# Editing a minibinder against a VapC family toxin

The target is a type II toxin-antitoxin system VapC family toxin from an unclassified Bifidobacterium, or possibly one domain of it.

Target sequence: MIILDTNVVSETFKEDPDSHVAQWLKKQQPSSLRLCSITVAELLYGLRLMPEGRKKRDLSILITRTLLKYNGRTLSFDAASANNYAAIASQRKRAGHNVSIFDTQIAGIAAANHCSIATRNTKDFEDSGLDIINPWEYEG

Starting binder sequence: QHDADDDDRLILEEVVEEFREYLEESGDGDEDIRALVEYALEQLELLLEDDEFSERVRRFFARFQ

The two are predicted to dock like this:
């Protein structure tokens, strides 16, 4: 199972999405993909900040379609996630990394659910103990 | 061979039906998600009435739906 980081999901909303990301997504079984509650929060927050207009209209449709597609496959930040968050955050801090709350919450969810993470920013999950996939580097 | 604009409209009309079906079948316990779907449905219906689909919308439904 693979959690899609916000930047992977957001790529699908672009007028010209990266072709490697599109090809990588097409190769995955839909049932193997997950969202997490952190990504849902980031998408909805971003939508609320947008000025009224055509772009907000379009993104409202696309985000809502995506959230419904992942209904029942969106993972929550629960107690098991929190335990893993603390372990990952402390390990990354001792290794000299900056600890982003949002990224570490995603990592905690992934660890608790035995998921890989798909992301553009693999360095944000360095030394997390997780399998990290960069769909922008997919070669077929 | 299909006209691309007719195919785009058909796909979006199917999405309208999926959103309506969700609203008919969902309970009050998902009030925040229901509000999102109600808003998106209204916007999608306006988009279909205007008959102007952005490249963003067309590309998403062609590739990622």
């Amino acid at each position: 199972m693979i959690i899609l980081d916000t930047n992977v999901v957001s790529e699908t909303f672009k007028e010209d999405p990266d072709s490697h990301v599109a090809q990588w997504l097409k190769k995955q079984q839909p049932s193997s993909l997950r969202l997490c509650s952190i990504t849902v929060a980031e998408l909805l927050y971003g939508l609320r900040l947008m000025p009224e207009g055509r772009k907000k209209r379009d993104l409202s449709i696309l985000i809502t379609r995506t959230l419904l597609k992942y209904n029942g496959r969106t993972l929550s930040f629960d107690a098991a996630s929190a335990n893993n968050y603390a372990a990952i955050a402390s390990q990354r801090k001792r290794a000299g990394h900056n600890v982003s709350i949002f990224d570490t919450q995603i990592a905690g969810i992934a660890a608790a659910n035995h998921c890989s993470i798909a992301t553009r920013n693999t360095k944000d999950f360095e030394d997390s103990g997780l399998d990290i996939i960069n769909p922008w580097e997919y070669e077929g | 061979q299909h006209d691309a604009d007719d195919d785009d409209r058909l796909i979006l009309e199917e999405v309208v039906e999926e959103f309506r079906e969700y609203l008919e079948e969902s309970g009050d316990g998902d009030e925040d998600i229901r509000a999102l779907v109600e808003y998106a449905l209204e916007q999608l219906e306006l988009l279909l009435e205007d008959d102007e689909f952005s490249e963003r919308v067309r590309r998403f439904f062609a590739r990622f739906q």

All structures and outcomes here come from computation, not from experiment.

## Helix 1 and the start of helix 3

The first mutant makes the edits E18I, F19I and Q65E to the starting binder. The short version: predicted binding is far worse. In helix 1 of the starting binder, Glu18 forms a salt bridge with target Arg65, and Phe19 lies against target Thr64, Arg65 and Leu68. The binder's terminal Gln65 only grazes the target. The mutant cannot be placed with confidence, so blaming the lost charge or ring is an inference. The starting binder remains the working design.

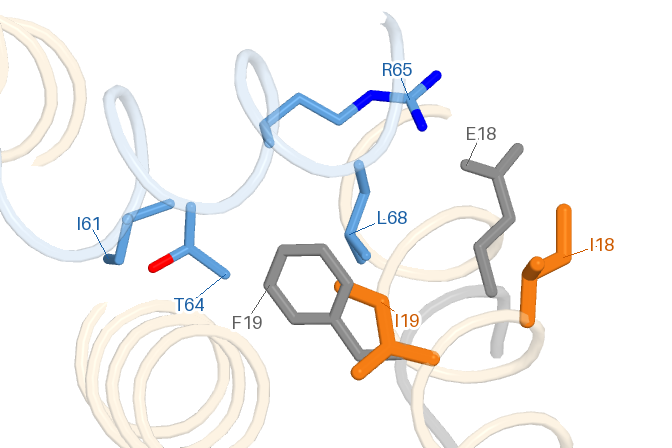
F19I and E18I laid onto the earlier design's pose, with old side chains in gray, new ones in orange, and target Ile61, Thr64, Arg65 and Leu68 in blue. In every panel, a dashed line is a polar contact in that particular model; the text counts only contacts that most of the models share.

Next come Y22F, E52K and E55K. Against the target, this form is predicted to perform better than the working design. Binder Phe22 rests on target Leu68 as the tyrosine did, and binder Lys52 keeps a backbone hydrogen bond to target Arg54. In helix 3, binder Glu55 had no steady partner, whereas Lys55 lies against target Glu15 and forms a salt bridge with target Asp16. Offering this acidic loop a positive charge plausibly helps. All three edits are carried forward.

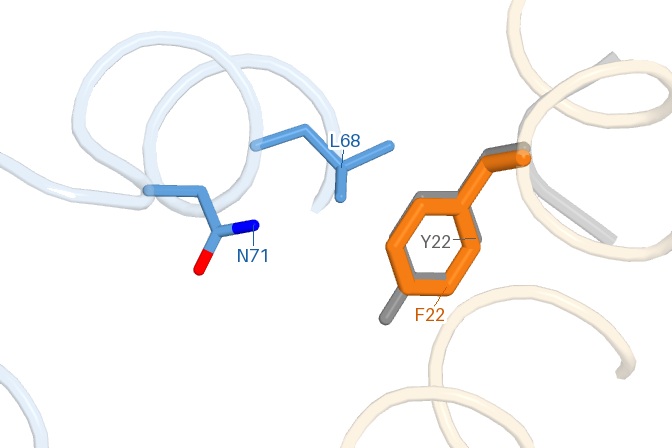
Y22F beside target Leu68 and Asn71.

## The aromatic rings and helix 2

In silico, L36K, Q43G and F60W together should lower affinity sharply. Binder Lys36 still meets target Leu44, but puts a charge beside a hydrophobic partner. Binder Gly43 has little of the glutamine's contact with target Arg57 and Ile61, and glycine tends to weaken helices. Binder Trp60 keeps the phenylalanine's partners and adds a hydrogen bond to target Thr12, while binder Lys52 loses its bond to target Arg54. The edits are set aside.

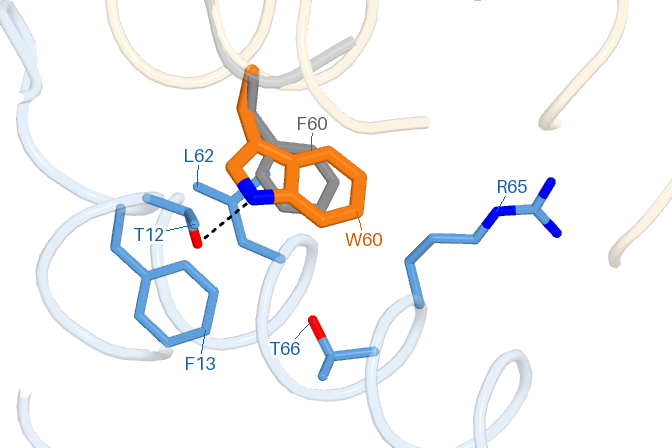
F60W among target Thr12, Phe13, Leu62, Arg65 and Thr66.

F22H with F61Y is expected to render the binder far less potent at binding than the working design. Before the edits, binder Phe22 covers target Leu68, and binder Phe61 sits against target Ile61, Leu62 and Arg65. Both replacements bring polar groups to largely nonpolar contacts, which may be costly. No reliable pose emerges to test that idea, and neither edit is kept.

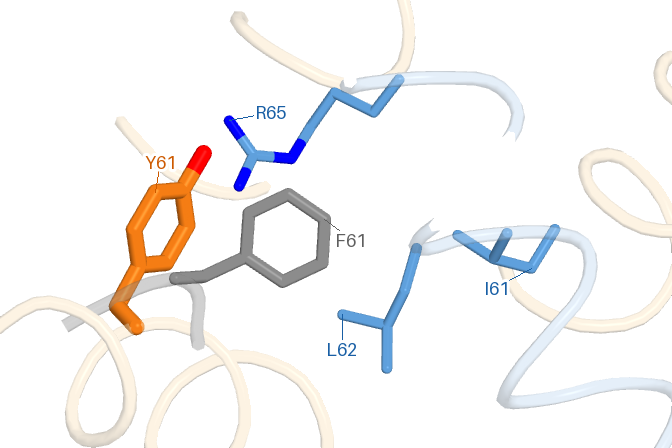
F61Y near target Ile61, Leu62 and Arg65.

The short version for L44D with F61Y: binding is computed to be far worse. Binder Leu44, in helix 2, shares target Ile61 with binder Phe61, and an aspartate would be a poor match for that hydrocarbon side chain. Again the mutant's placement is uncertain, and it is dropped. F61Y falls under suspicion for appearing in both mutants, though it is never tested alone.

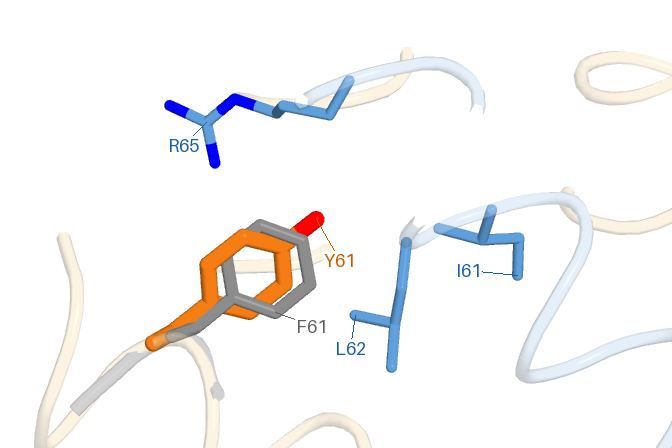
F61Y with target Ile61, Leu62 and Arg65.

Against the target, the form with V15F, A40V and R63L is predicted to perform far worse than the working design. Binder Phe15 meets target Ile61 and Arg65, where valine only brushed the latter, and binder Leu63 settles on target Pro17. Binder Val40 adds target Ser60 and Ile61 to the alanine's contact with Thr64. Yet its helix 2 neighbours Leu36, Val37 and Tyr39 lose contacts, suggesting that added bulk displaces the helix. The working design stands.

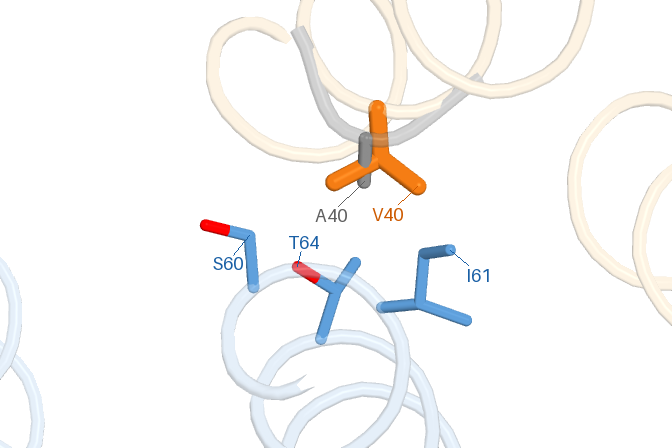
A40V facing target Ser60, Ile61 and Thr64.

In silico, G27P, Q43N and R63I should raise affinity. Binder Asn43 keeps the glutamine's contacts with target Arg57 and Ile61, and its shorter side chain adds a hydrogen bond to target Ser60. That bond is the most visible explanation. Binder Pro27 has no steady target contact and Ile63 only a glancing one, but either could contribute, for instance if proline stiffens its loop. All three join the working design.

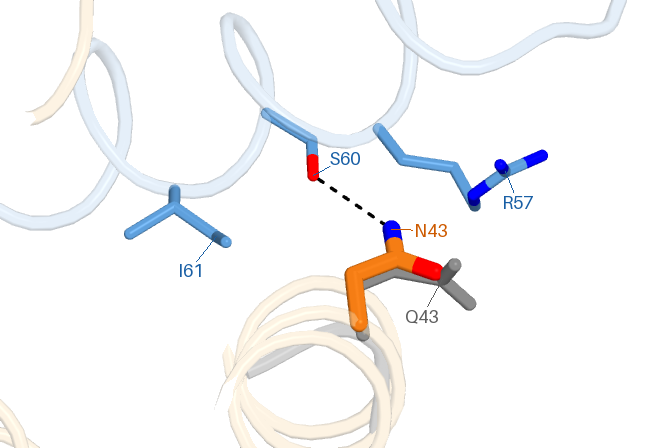
Q43N beside target Arg57, Ser60 and Ile61.

V15A, F60W and F64L are expected to make the binder much less potent at binding. Binder Ala15 still touches target Arg65, but helix 3 changes considerably. Binder Trp60 gives up target Thr12, Phe13 and Arg65, lying on Asp58 and Leu62. Where binder Phe64 spanned target Thr12, Pro17, Ala22 and Leu25, leucine reaches only Thr12. One replacement may be too large and the other too small. None of the edits is retained.

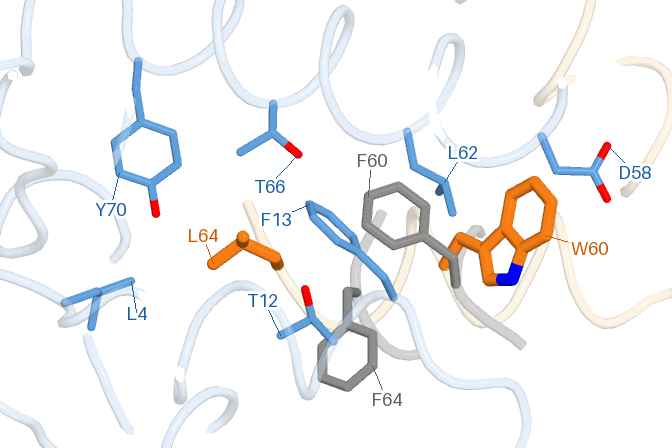
F60W and F64L with target residues including Thr12, Phe13, Asp58 and Leu62.

## Charged positions and the helix 2 surface

The short version for E18L, Y39W and K55R: far worse predicted binding. Binder Trp39 extends beyond the tyrosine's partner, target Ser60, to target Leu47 and Lys56. However, binder Leu18 can only lean on target Arg65 without pairing with its charge, and binder Arg55, though still positive, loses the salt bridge to target Asp16. The lost charge pairs may outweigh the added surface, and the mutant is discarded.

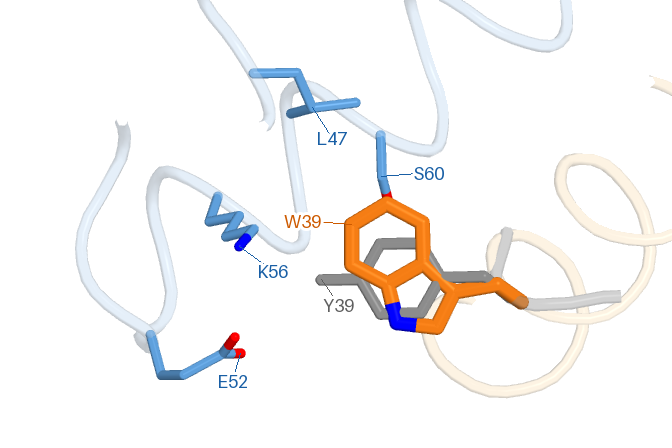
Y39W near target Leu47, Glu52, Lys56 and Ser60.

The next mutant carries L36I, K55E and Q65P. Against the target, its modelled performance is far below that of the working design. Binder Ile36 still meets target Leu44, and binder Pro65 hydrogen-bonds to target Arg65 through the backbone. Returning binder position 55 to glutamate removes its contacts with target Glu15 and Asp16, consistent with repulsion between acids. Binder Lys52, Arg56 and Phe60 also shed contacts. These edits go no further.

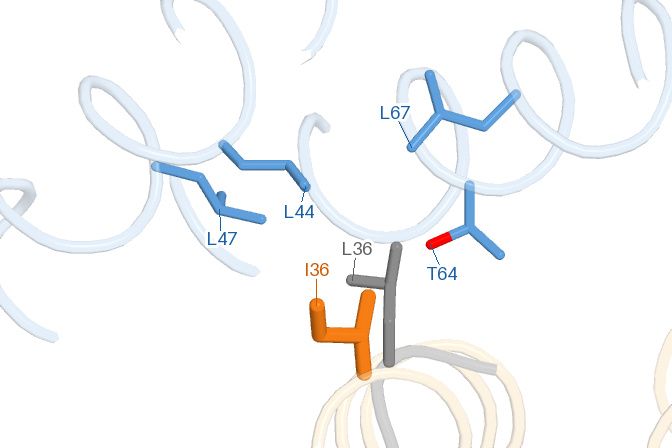
L36I among target Leu44, Leu47, Thr64 and Leu67.

In silico, L44A with A62K should raise affinity. Binder Ala44 touches target Ile61 as the leucine did, and binder position 62 has no steady contact before or after. Binder Phe60 and Phe61 actually lose some packing, so the contacts do not explain the gain. Both edits are carried forward.

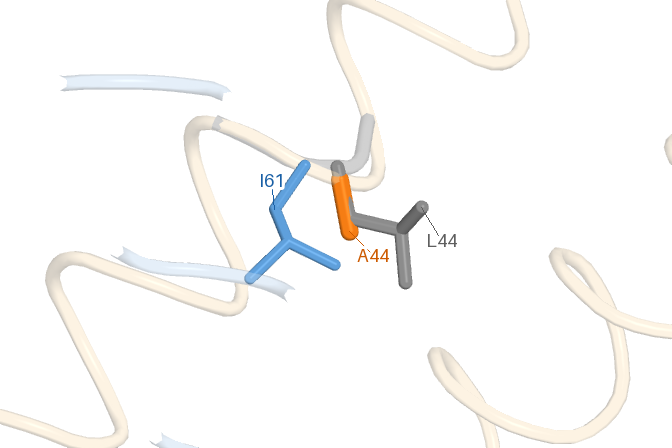
L44A next to target Ile61.

D32R, F53K and R56L are predicted to leave the binder less potent at binding. Binder Arg56 hydrogen-bonds to the backbone of target Phe13 and forms a salt bridge with target Glu15. Leucine keeps contact with target Leu59 and Leu62 but can make neither polar link, and binder Lys55 also lets go of the acidic loop. Binder Arg32 approaches the like charge of target Arg48, while binder position 53 stays peripheral. The working design is unchanged.

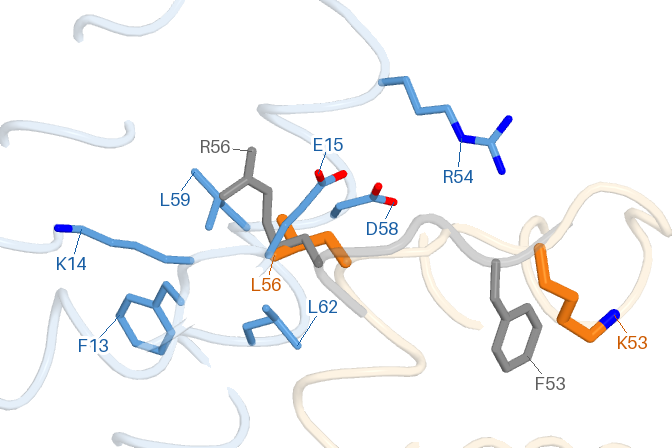
R56L and F53K with target residues including Phe13, Glu15, Arg54, Leu59 and Leu62.

The short version for D32R, Y39S and L46R: little or no change in predicted binding. Binder Ser39 loses the tyrosine's contact with target Ser60. Binder positions 32 and 46, previously without steady partners, now put arginines near target Arg48 and Arg57, respectively, with Arg46 also making packing contact. Unless opposing effects cancel, these positions seem tolerant, which points away from D32R as the cause of the preceding loss. The edits are not adopted.

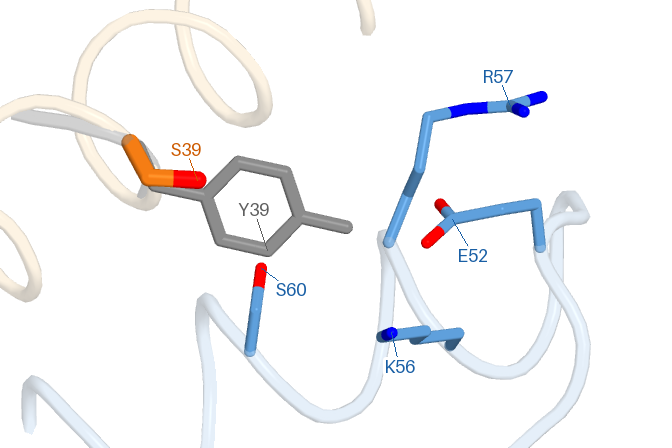
Y39S near target Glu52, Lys56, Arg57 and Ser60.

## Helix 3 and the target's acidic loop

Against the target, the K55Y, R59M and F64A form is computed to perform far worse than the working design. Binder Ala64 no longer reaches the largely nonpolar patch of target Thr12, Pro17, Ala22 and Leu25. Binder Tyr55 stays on target Glu15 but cannot form the salt bridge to Asp16, and binder Arg56 loses its own bridge. Closer contact between binder Met59 and target Pro17 apparently does not compensate, and the mutant is dropped.

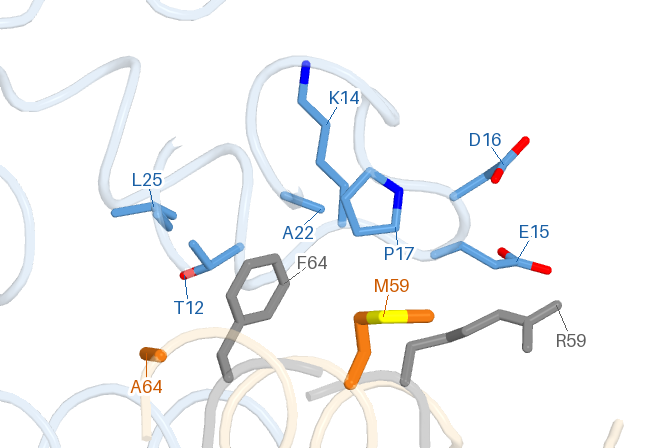
F64A and R59M with target residues including Thr12, Pro17, Ala22 and Leu25.

In silico, A44V, S54T and K55A should lower affinity. Binder Val44 still contacts target Ile61. Binder Thr54, in the loop before helix 3, preserves the serine's hydrogen bond to target Asp58 and adds contact with target Arg54. The evident loss is at binder Ala55, which holds neither target Glu15 nor Asp16. That is a plausible cause, although the branched side chains could also matter. None is kept.

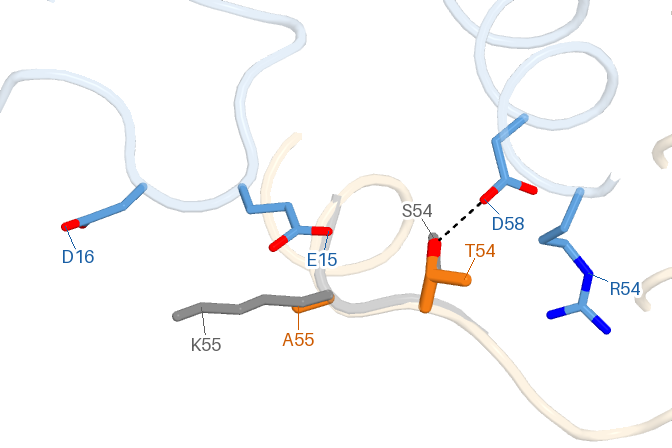
S54T and K55A near target Glu15, Asp16, Arg54 and Asp58.

F19P, K52S and F60Y are expected to render the binder far less potent at binding. Binder Pro19 loses the ring's contacts with target Thr64, Arg65 and Leu68, and proline, lacking a backbone NH, may distort helix 1. Binder Ser52 keeps the backbone bond to target Arg54. Binder Tyr60 retains its packing and gains a hydrogen bond to target Thr66, so F19P looks the likeliest cause, though it is not isolated. The working design stays.

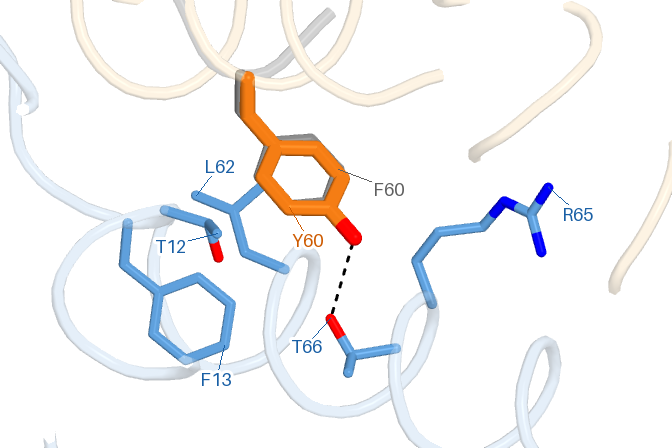
F60Y among target Thr12, Phe13, Leu62, Arg65 and Thr66.

The short version for K52I, R56Q and F60V: much weaker predicted binding. Binder Gln56 keeps the hydrogen bond to the target Phe13 backbone but, being neutral, forfeits the salt bridge to target Glu15. Binder Lys55 also loses its bridge, and binder Ile52 only skims target Arg54. Binder Val60 still touches target Thr12, Phe13 and Leu62, though presumably less fully than a ring. These edits are left behind.

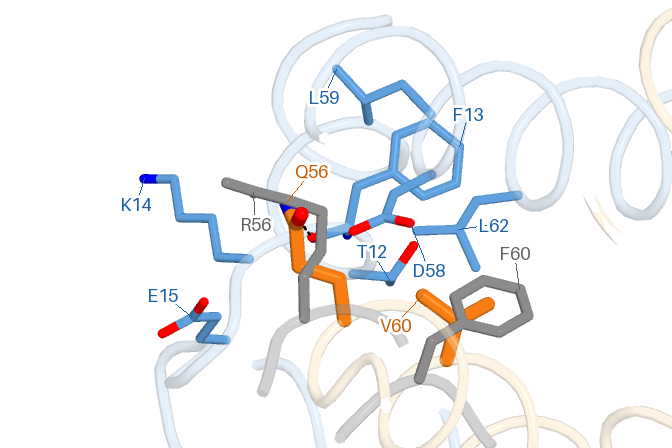
R56Q and F60V with target residues including Thr12, Phe13, Glu15 and Leu62.

## The whole interface

The best design carries Y22F, G27P, Q43N, L44A, E52K, E55K, A62K and R63I. It is predicted to bind far better than the start, and its interface is modelled with confidence.

Final sequence: QHDADDDDRLILEEVVEEFREFLEESPDGDEDIRALVEYALENAELLLEDDKFSKRVRRFFKIFQ

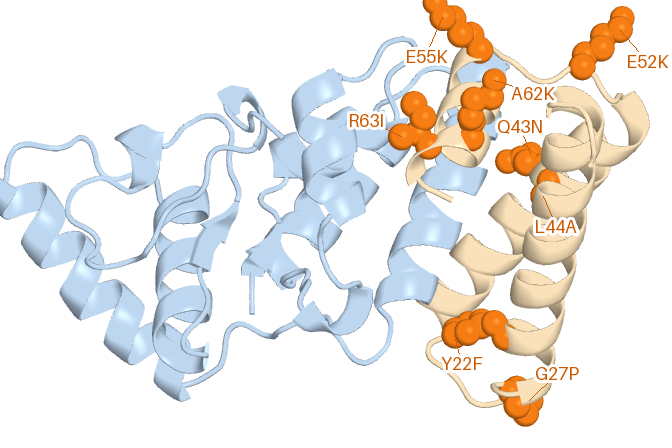
The final complex, with the target in pale blue, the binder in pale orange, and side chains that differ from the start as orange spheres.

Because edits always come in groups, preferences at single positions are inferences. On binder helix 3, the predictions favor Lys55 and Arg56 paired with target Asp16 and Glu15, respectively. Every mutant that replaces either fares worse, even with arginine at 55. They also favor binder Phe60 against target Thr12, Phe13 and Leu62, and binder Phe64 on the patch around target Pro17 and Leu25, with binder Phe61 left intact.

On binder helix 1, they favor Glu18 opposite target Arg65, and the rings of Phe19 and Phe22 over target Leu68. On helix 2, they favor Leu36, small alanines at 40 and 44, and Asn43 within hydrogen-bonding reach of target Ser60. The binder's following loop hydrogen-bonds to target Arg54 and Asp58, while binder positions 32, 39 and 46 appear to allow some variation.

The predictions argue against an acid at binder position 55, proline or glycine at helical contact sites, polar groups on the hydrophobic contacts, and resizing the phenylalanines. They give little reason to add a contact at the expense of existing salt bridges or packing.